User: The target is a DUF3224 domain-containing protein from Vagococcus: MGKSLFKVNDWQEEFTIEEKIAHARAVYDIEGELTGKINVDYTILYLNYNKENSHQSSSVFEGFMIFDGEMNGRKGRFILRDKGSFIDNQYEAKVEVITGTGTGDFIGISGKGTYEPAEEGMLLNLMIN

The starting design is a nanobody: QVQLQESGGGLVQPGGSLRLSCAASGRVLSINRMSWFRQAPGKEREFVATAGWSGGTAFYADSVQGRFTVSRDNAKNTVYLQMNSLKPEDTAVYYCAIELVLSPSYKRDYWGQGTQVTVSS

Modelled complex:
Amino acid sequence: MGKSLFKVNDWQEEFTIEEKIAHARAVYDIEGELTGKINVDYTILYLNYNKENSHQSSSVFEGFMIFDGEMNGRKGRFILRDKGSFIDNQYEAKVEVITGTGTGDFIGISGKGTYEPAEEGMLLNLMIN
Amino acid sequence: QVQLQESGGGLVQPGGSLRLSCAASGRVLSINRMSWFRQAPGKEREFVATAGWSGGTAFYADSVQGRFTVSRDNAKNTVYLQMNSLKPEDTAVYYCAIELVLSPSYKRDYWGQGTQVTVSS
């Protein structure tokens, strides 16, 4: 059992409600137990948007990660629901496999996990059932 | 790692103009914002201008609105600050800062070393 590290390969974000709600489209490269690419759309709600230093903003987010790759020799795709927040300088993020979305060697897959910041990206711990 | 290289500072008379540049290299795939800050002697660092997230609207501090223009060249990962109608109070070390996105809601800042701008007769 190992962990996976994902890193942003592409990030495009724009407000749908100025300084309050943003939509982001992203591509992650992921390595480790999961190896492949993740395409994701996010909705981000900014609770406290800091125009001068947006890294100081508080927010919550939700998105759907489409994983395409392999895990321990199994190949295919599945979708994770991704939810989290950055509030009071604390980051929380949880993921859950959406039942019925697995293809190829992932048909019937389920699982839950969390991820947290690491030096080079985000460290994902996903428990597959 | 991200590396930032600022240039374009110098000595200029009141009413003059300067153009600052800041080029980012290294791990630059997820640059969200590129911004300029400045710090005058004995004062705290203050925000000047930002070229927002990819293609987003520029935003300026009130003290420079109408005189400074920020722009970015995404192909070169470079941000520019065109400073016109310079005043002695604009004298400061100007810093480039970038914001990398690691995930939704999580960003990390990187700062340049600064370039001196001096406005005096």

How does it sit on the target?

Reply: Its CDR3 loop lies across the target's strands, with binder Pro104 against target Trp11, Tyr42, Ile44 and Phe61, and binder Tyr106 against target Phe86, Tyr91, Pro117 and Met122. CDR1, CDR2 and some framework residues make further contacts. Numbering is sequential along each chain, not by an antibody scheme. All structures and effects here come from computation rather than measurement.

User: What does R27K/R33K/Y106T/R108H do?

Reply: The modelled interaction stays about the same. Binder residues 27, 106 and 108 lose their steady contacts, while Lys33 trades hydrogen bonds to target Tyr49 and Lys51 for a salt bridge with Glu13. The pose shifts and binder Asn32 reaches target Trp11 and Glu13, so gains may offset losses. The starting design remains the parent sequence.

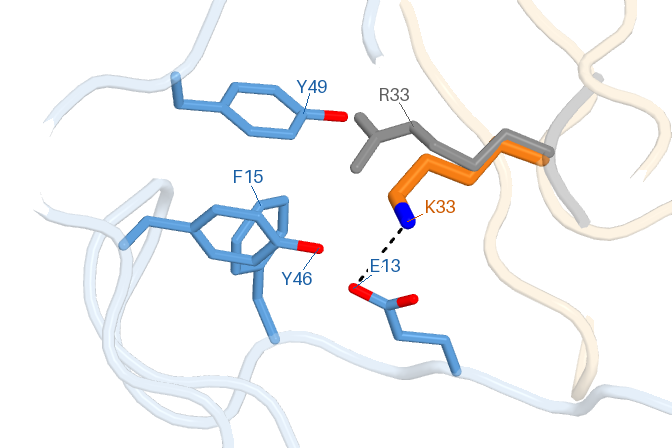
R33K near target Glu13, Phe15 and Tyr49, with the old binder overlaid on the new pose (old side chain gray, new orange, target blue). Dashes in these pictures mark polar contacts in a single prediction; some don't hold up in repeat predictions, and the text doesn't count them.

User: And R33S alone?

Reply: It leaves the modelled interaction essentially unchanged, and is not kept. Serine makes none of the arginine's contacts with target Tyr49, Lys51 and Ser54, which suggests they contribute little here.

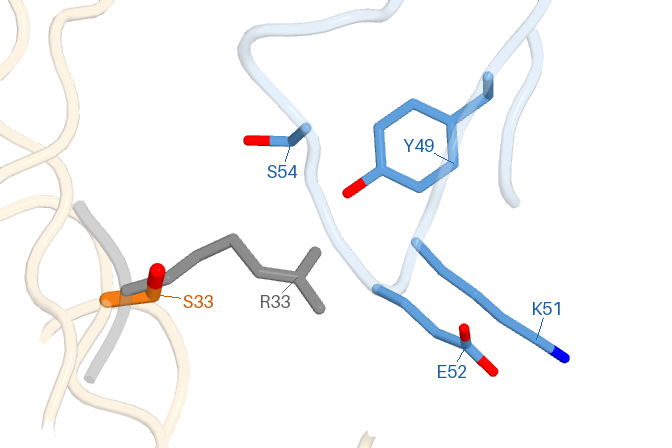
R33S with target Tyr49, Lys51 and Ser54.

User: How about R33Y?

Reply: The modelled interaction gets weaker, so the parent sequence stands. Tyrosine only grazes target Tyr49, and binder Phe37 comes off target Asn53. Since serine gives up the arginine's contacts at no clear cost, the trouble may be fitting a rigid, bulky ring.

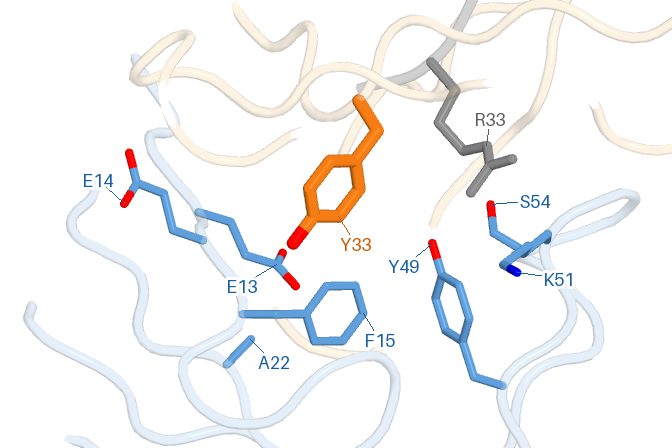
R33Y with target Tyr49, Lys51 and Ser54.

User: What happens with K107R, in CDR3?

Reply: The modelled interaction gets stronger, and this becomes the parent sequence. Arginine keeps the lysine's hydrogen bond to target Tyr46 and trades contact with His55 for a salt bridge with Glu13. Its longer, broader tip probably lets it span both partners. The pose also shifts, bringing binder Asn32 against target Trp11 and Glu13.

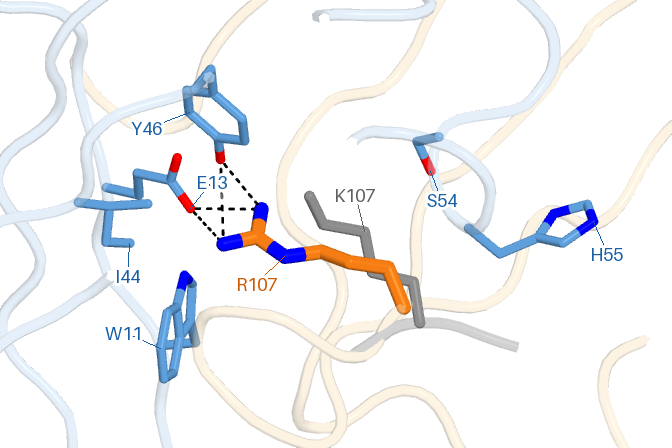
K107R with target Glu13, Tyr46 and His55.

User: What about N32W/P104L?

Reply: The modelled interaction becomes far weaker, and both mutations are dropped. No reliable pose emerges, so the new contacts are unknown. The design removes Asn32's hydrogen bond to target Glu13 and the proline nestled among target Trp11, Tyr42, Ile44 and Phe61. Either change could be responsible.

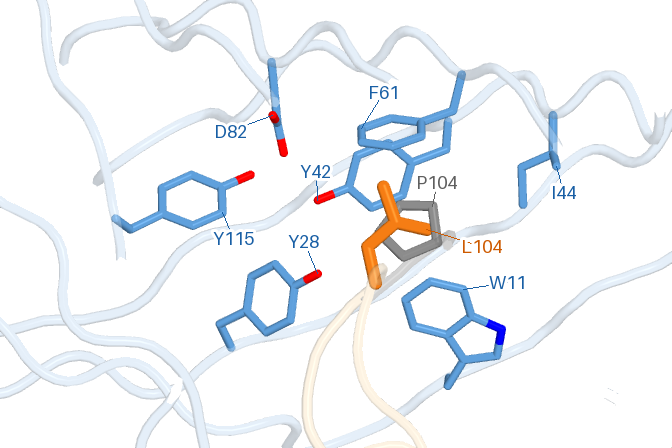
P104L with target Trp11, Tyr42, Ile44 and Phe61.

User: How does R33Y fare with Arg107 in place?

Reply: It weakens the modelled interaction here too, and is discarded. In this parent sequence, Arg33 forms a salt bridge with target Glu13 and hydrogen bonds to Tyr46 and Tyr49. Tyrosine replaces these with glancing contacts on Phe15 and Tyr49, again suggesting that a ring fits poorly.

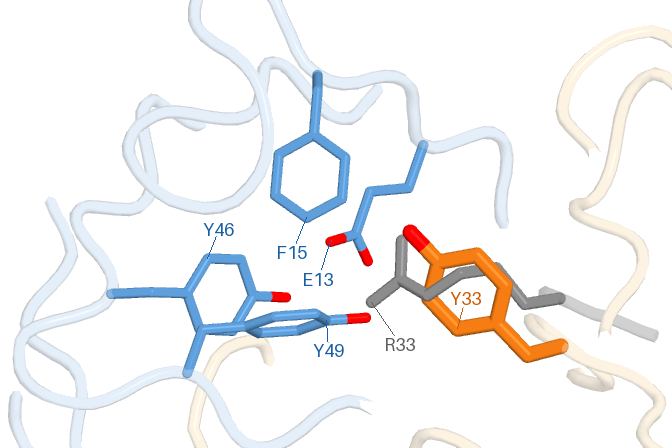
R33Y with target Glu13, Phe15, Tyr46 and Tyr49.

User: And S103I/P104L?

Reply: The modelled interaction is much weaker, so neither is kept. Again the binder has no dependable placement. Ser103, which hydrogen bonds to target Tyr91, is replaced along with the proline. Both designs containing P104L suffer badly, hinting that proline's compact ring and backbone restraint matter, though neither isolates it.

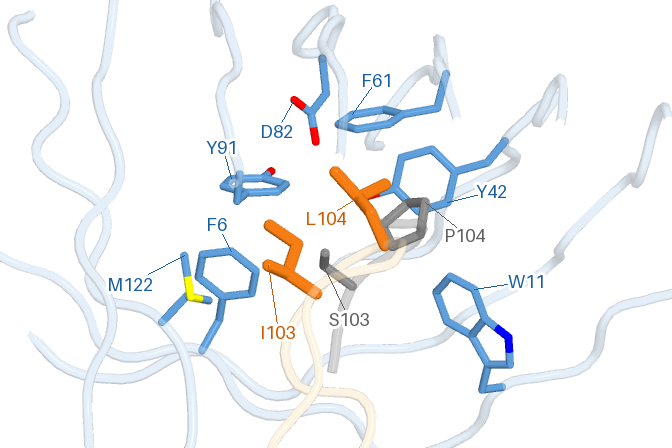
S103I/P104L with target Trp11, Tyr42, Phe61 and Tyr91.

User: What does S103N do?

Reply: There is no clear change in the modelled interaction, and the parent sequence keeps serine. Asparagine preserves the hydrogen bond to target Tyr91 and the contact with Met122, while adding a hydrogen bond to Tyr115 and contact with Phe61. These extra contacts do not explain the flat result.

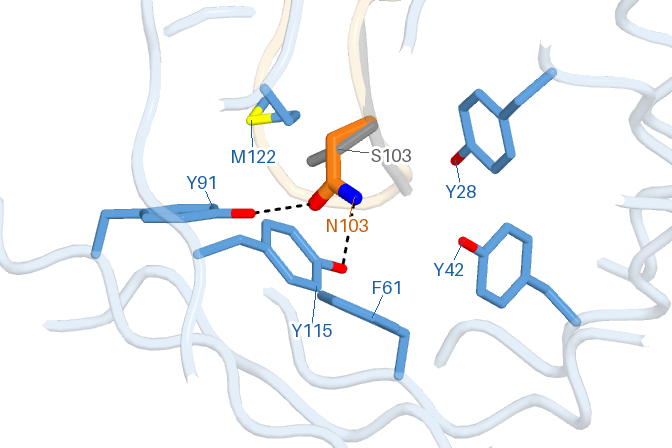
S103N with target Phe61, Tyr91, Tyr115 and Met122.

User: What about L29I/S30R/S103T/Y106T?

Reply: Together they weaken the modelled interaction and are set aside. Ile29 settles against target Val8 and Asn9, Arg30 pairs with Asp10, and both threonines touch Met122. However, neither threonine keeps its predecessor's contact with target Tyr91, and as the pose shifts, binder Asn32 and Arg33 release target Glu13. Those losses may outweigh the gains.

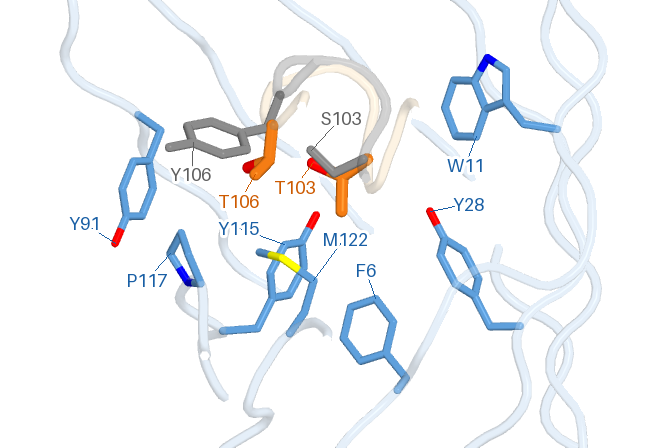
S103T/Y106T with target Tyr91, Tyr115, Pro117 and Met122.

User: How does S54G/L102F/R107L/D109E fare?

Reply: The modelled interaction gets weaker, and the parent sequence stays. Phe102 gains packing on target Gly121 and Met122, but Gly54 loses the hydrogen bond to target Glu14, and Glu109 loses those to target Ser54 and His55. Leu107 cannot form arginine's bonds with target Glu13 and Tyr46. The pose shifts, and the lost polar links are a plausible joint cause.

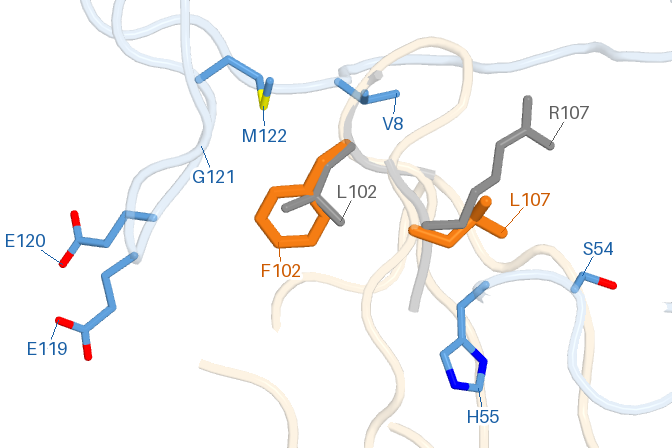
L102F/R107L with target His55, Gly121 and Met122.

User: And L29F/F59P/V101I/S105A?

Reply: This design also has a weaker modelled interaction and is not carried forward. Phe29 reaches target Glu120, and Ile101 touches Trp11 as valine does. Pro59 gives up packing on target Phe15 and Glu18, Ala105 lacks the hydroxyl that bonds to target Ser59, and binder Asn32 leaves target Glu13. No single mutation can be blamed.

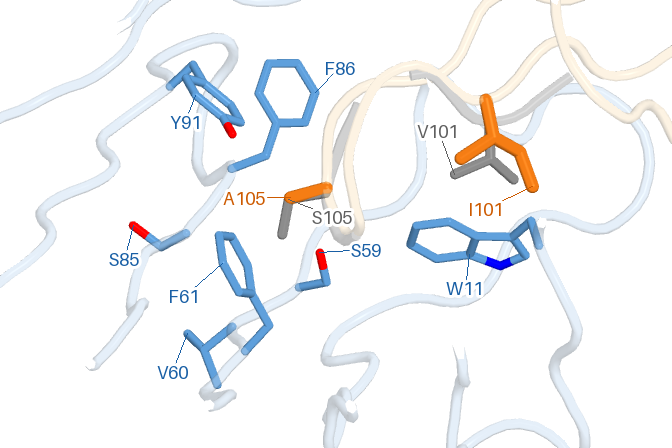
V101I/S105A with target Trp11, Ser59, Phe61 and Phe86.

User: What happens with Y106H/D109R?

Reply: The pair strengthens the modelled interaction, giving a new parent sequence. His106 keeps tyrosine's packing on target Tyr91 and Pro117 and adds Met122. Arg109 exchanges aspartate's hydrogen bonds to target Ser54 and His55 for one to Asn53, while still touching His55. Positive charge may suit this acidic target, though either mutation could supply the gain. It comes despite binder Arg33 losing its salt bridge to target Glu13.

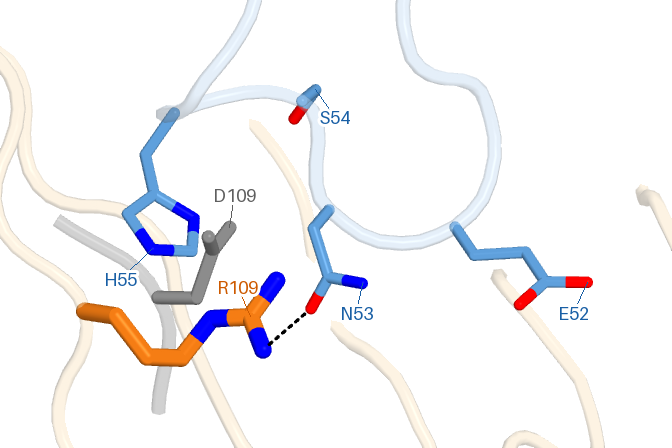
D109R with target Glu52, Asn53, Ser54 and His55.

User: What about L29F/S103G/R107K/R109T?

Reply: A weaker modelled interaction results, leaving the parent sequence in place. Phe29, Gly103 and Thr109 only brush the target, and the hydrogen bond from position 109 to target Asn53 disappears. Lys107 holds target Tyr46 but loses the Glu13 salt bridge. That fits the earlier preference for arginine, although the other mutations may contribute.

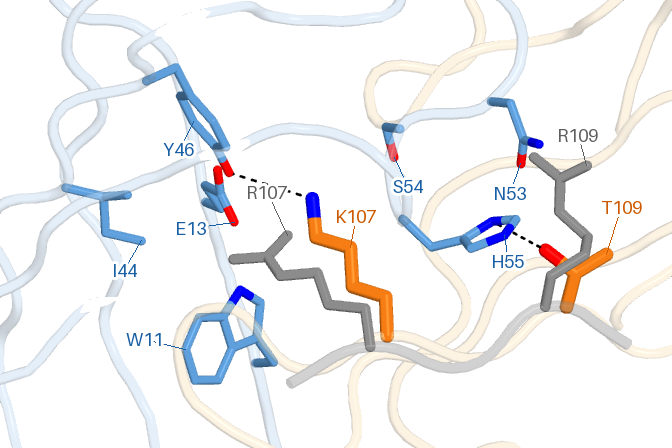
R107K/R109T with target Glu13, Tyr46, Asn53 and His55.

User: And G56S, in CDR2?

Reply: The modelled interaction grows stronger, and the mutation joins the parent sequence. Glycine has no steady contact and serine only skims target Glu14, but nearby binder Ser54 gains hydrogen bonds to that glutamate. Serine is less flexible than glycine, so it may help indirectly by settling the loop.

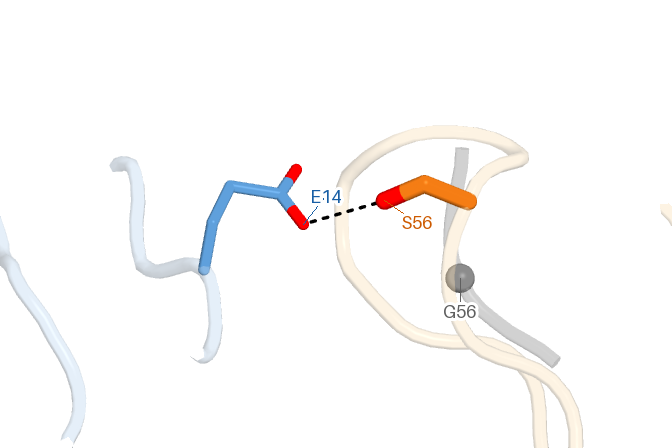
G56S with target Glu14.

User: What does L29R/W53K/A58L/H106V do?

Reply: It makes the modelled interaction stronger, and all four mutations are kept. Where leucine simply rests on target Asn9, Arg29 hydrogen bonds to it and also pairs backbone to backbone with Trp11. Lys53 retains tryptophan's contact with target Gln12 and adds a hydrogen bond to Trp11's backbone. Val106 loses histidine's hydrogen bond to target Tyr91 but keeps its packing, and position 58 still makes no steady contact. The new bonds along the target strand are a likely, though unisolated, cause.

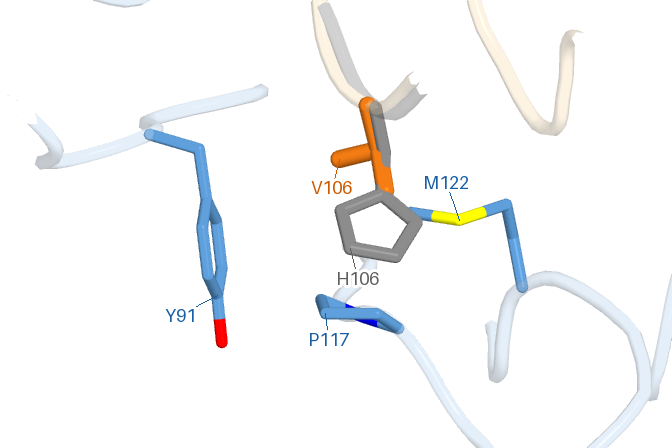
H106V with target Tyr91, Pro117 and Met122.

User: Which design is best overall?

Reply: That one, which carries L29R/W53K/G56S/A58L/Y106V/K107R/D109R relative to the start. Its modelled interaction is far stronger than the starting design's, and its interface is predicted with confidence.

Its sequence is: QVQLQESGGGLVQPGGSLRLSCAASGRVRSINRMSWFRQAPGKEREFVATAGKSGSTLFYADSVQGRFTVSRDNAKNTVYLQMNSLKPEDTAVYYCAIELVLSPSVRRRYWGQGTQVTVSS

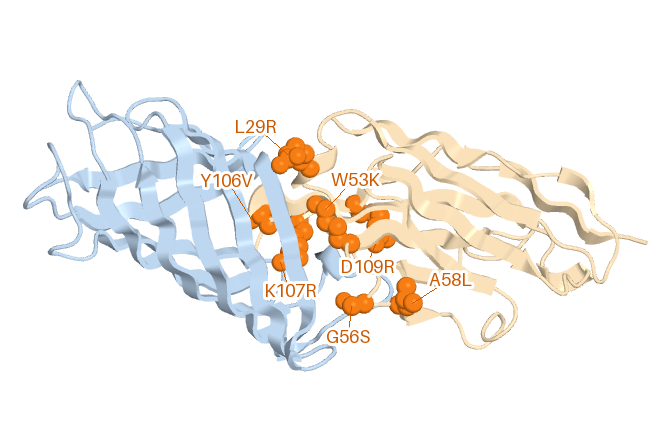
The final complex, with the target pale blue, the binder pale orange and side chains that differ from the start as orange spheres.

User: What does this target want from a binder?

Reply: The predictions favor a compact CDR3 on the target's aromatic patch. Binder Pro104 sits among target Trp11, Tyr42, Ile44 and Phe61, flanked by small polar residues at 103 and 105. Position 106 covers target Tyr91, Pro117 and Met122, and needs no aromatic ring to do so.

Around that core, they favor basic side chains and hydrogen bond donors. The clearest single-mutation support is for binder Arg107, bridging target Glu13 and Tyr46, and for Ser56, which joins binder Ser54 on target Glu14 in the final design. Arg29 and Lys53 along the target's Asn9 to Gln12 stretch, and Arg109 beside target Asn53, are favored only as parts of combinations.

The predictions argue against tyrosine at binder position 33 and, less cleanly, against leucine at 104 or stripping away the polar links to target Glu13 and Glu14.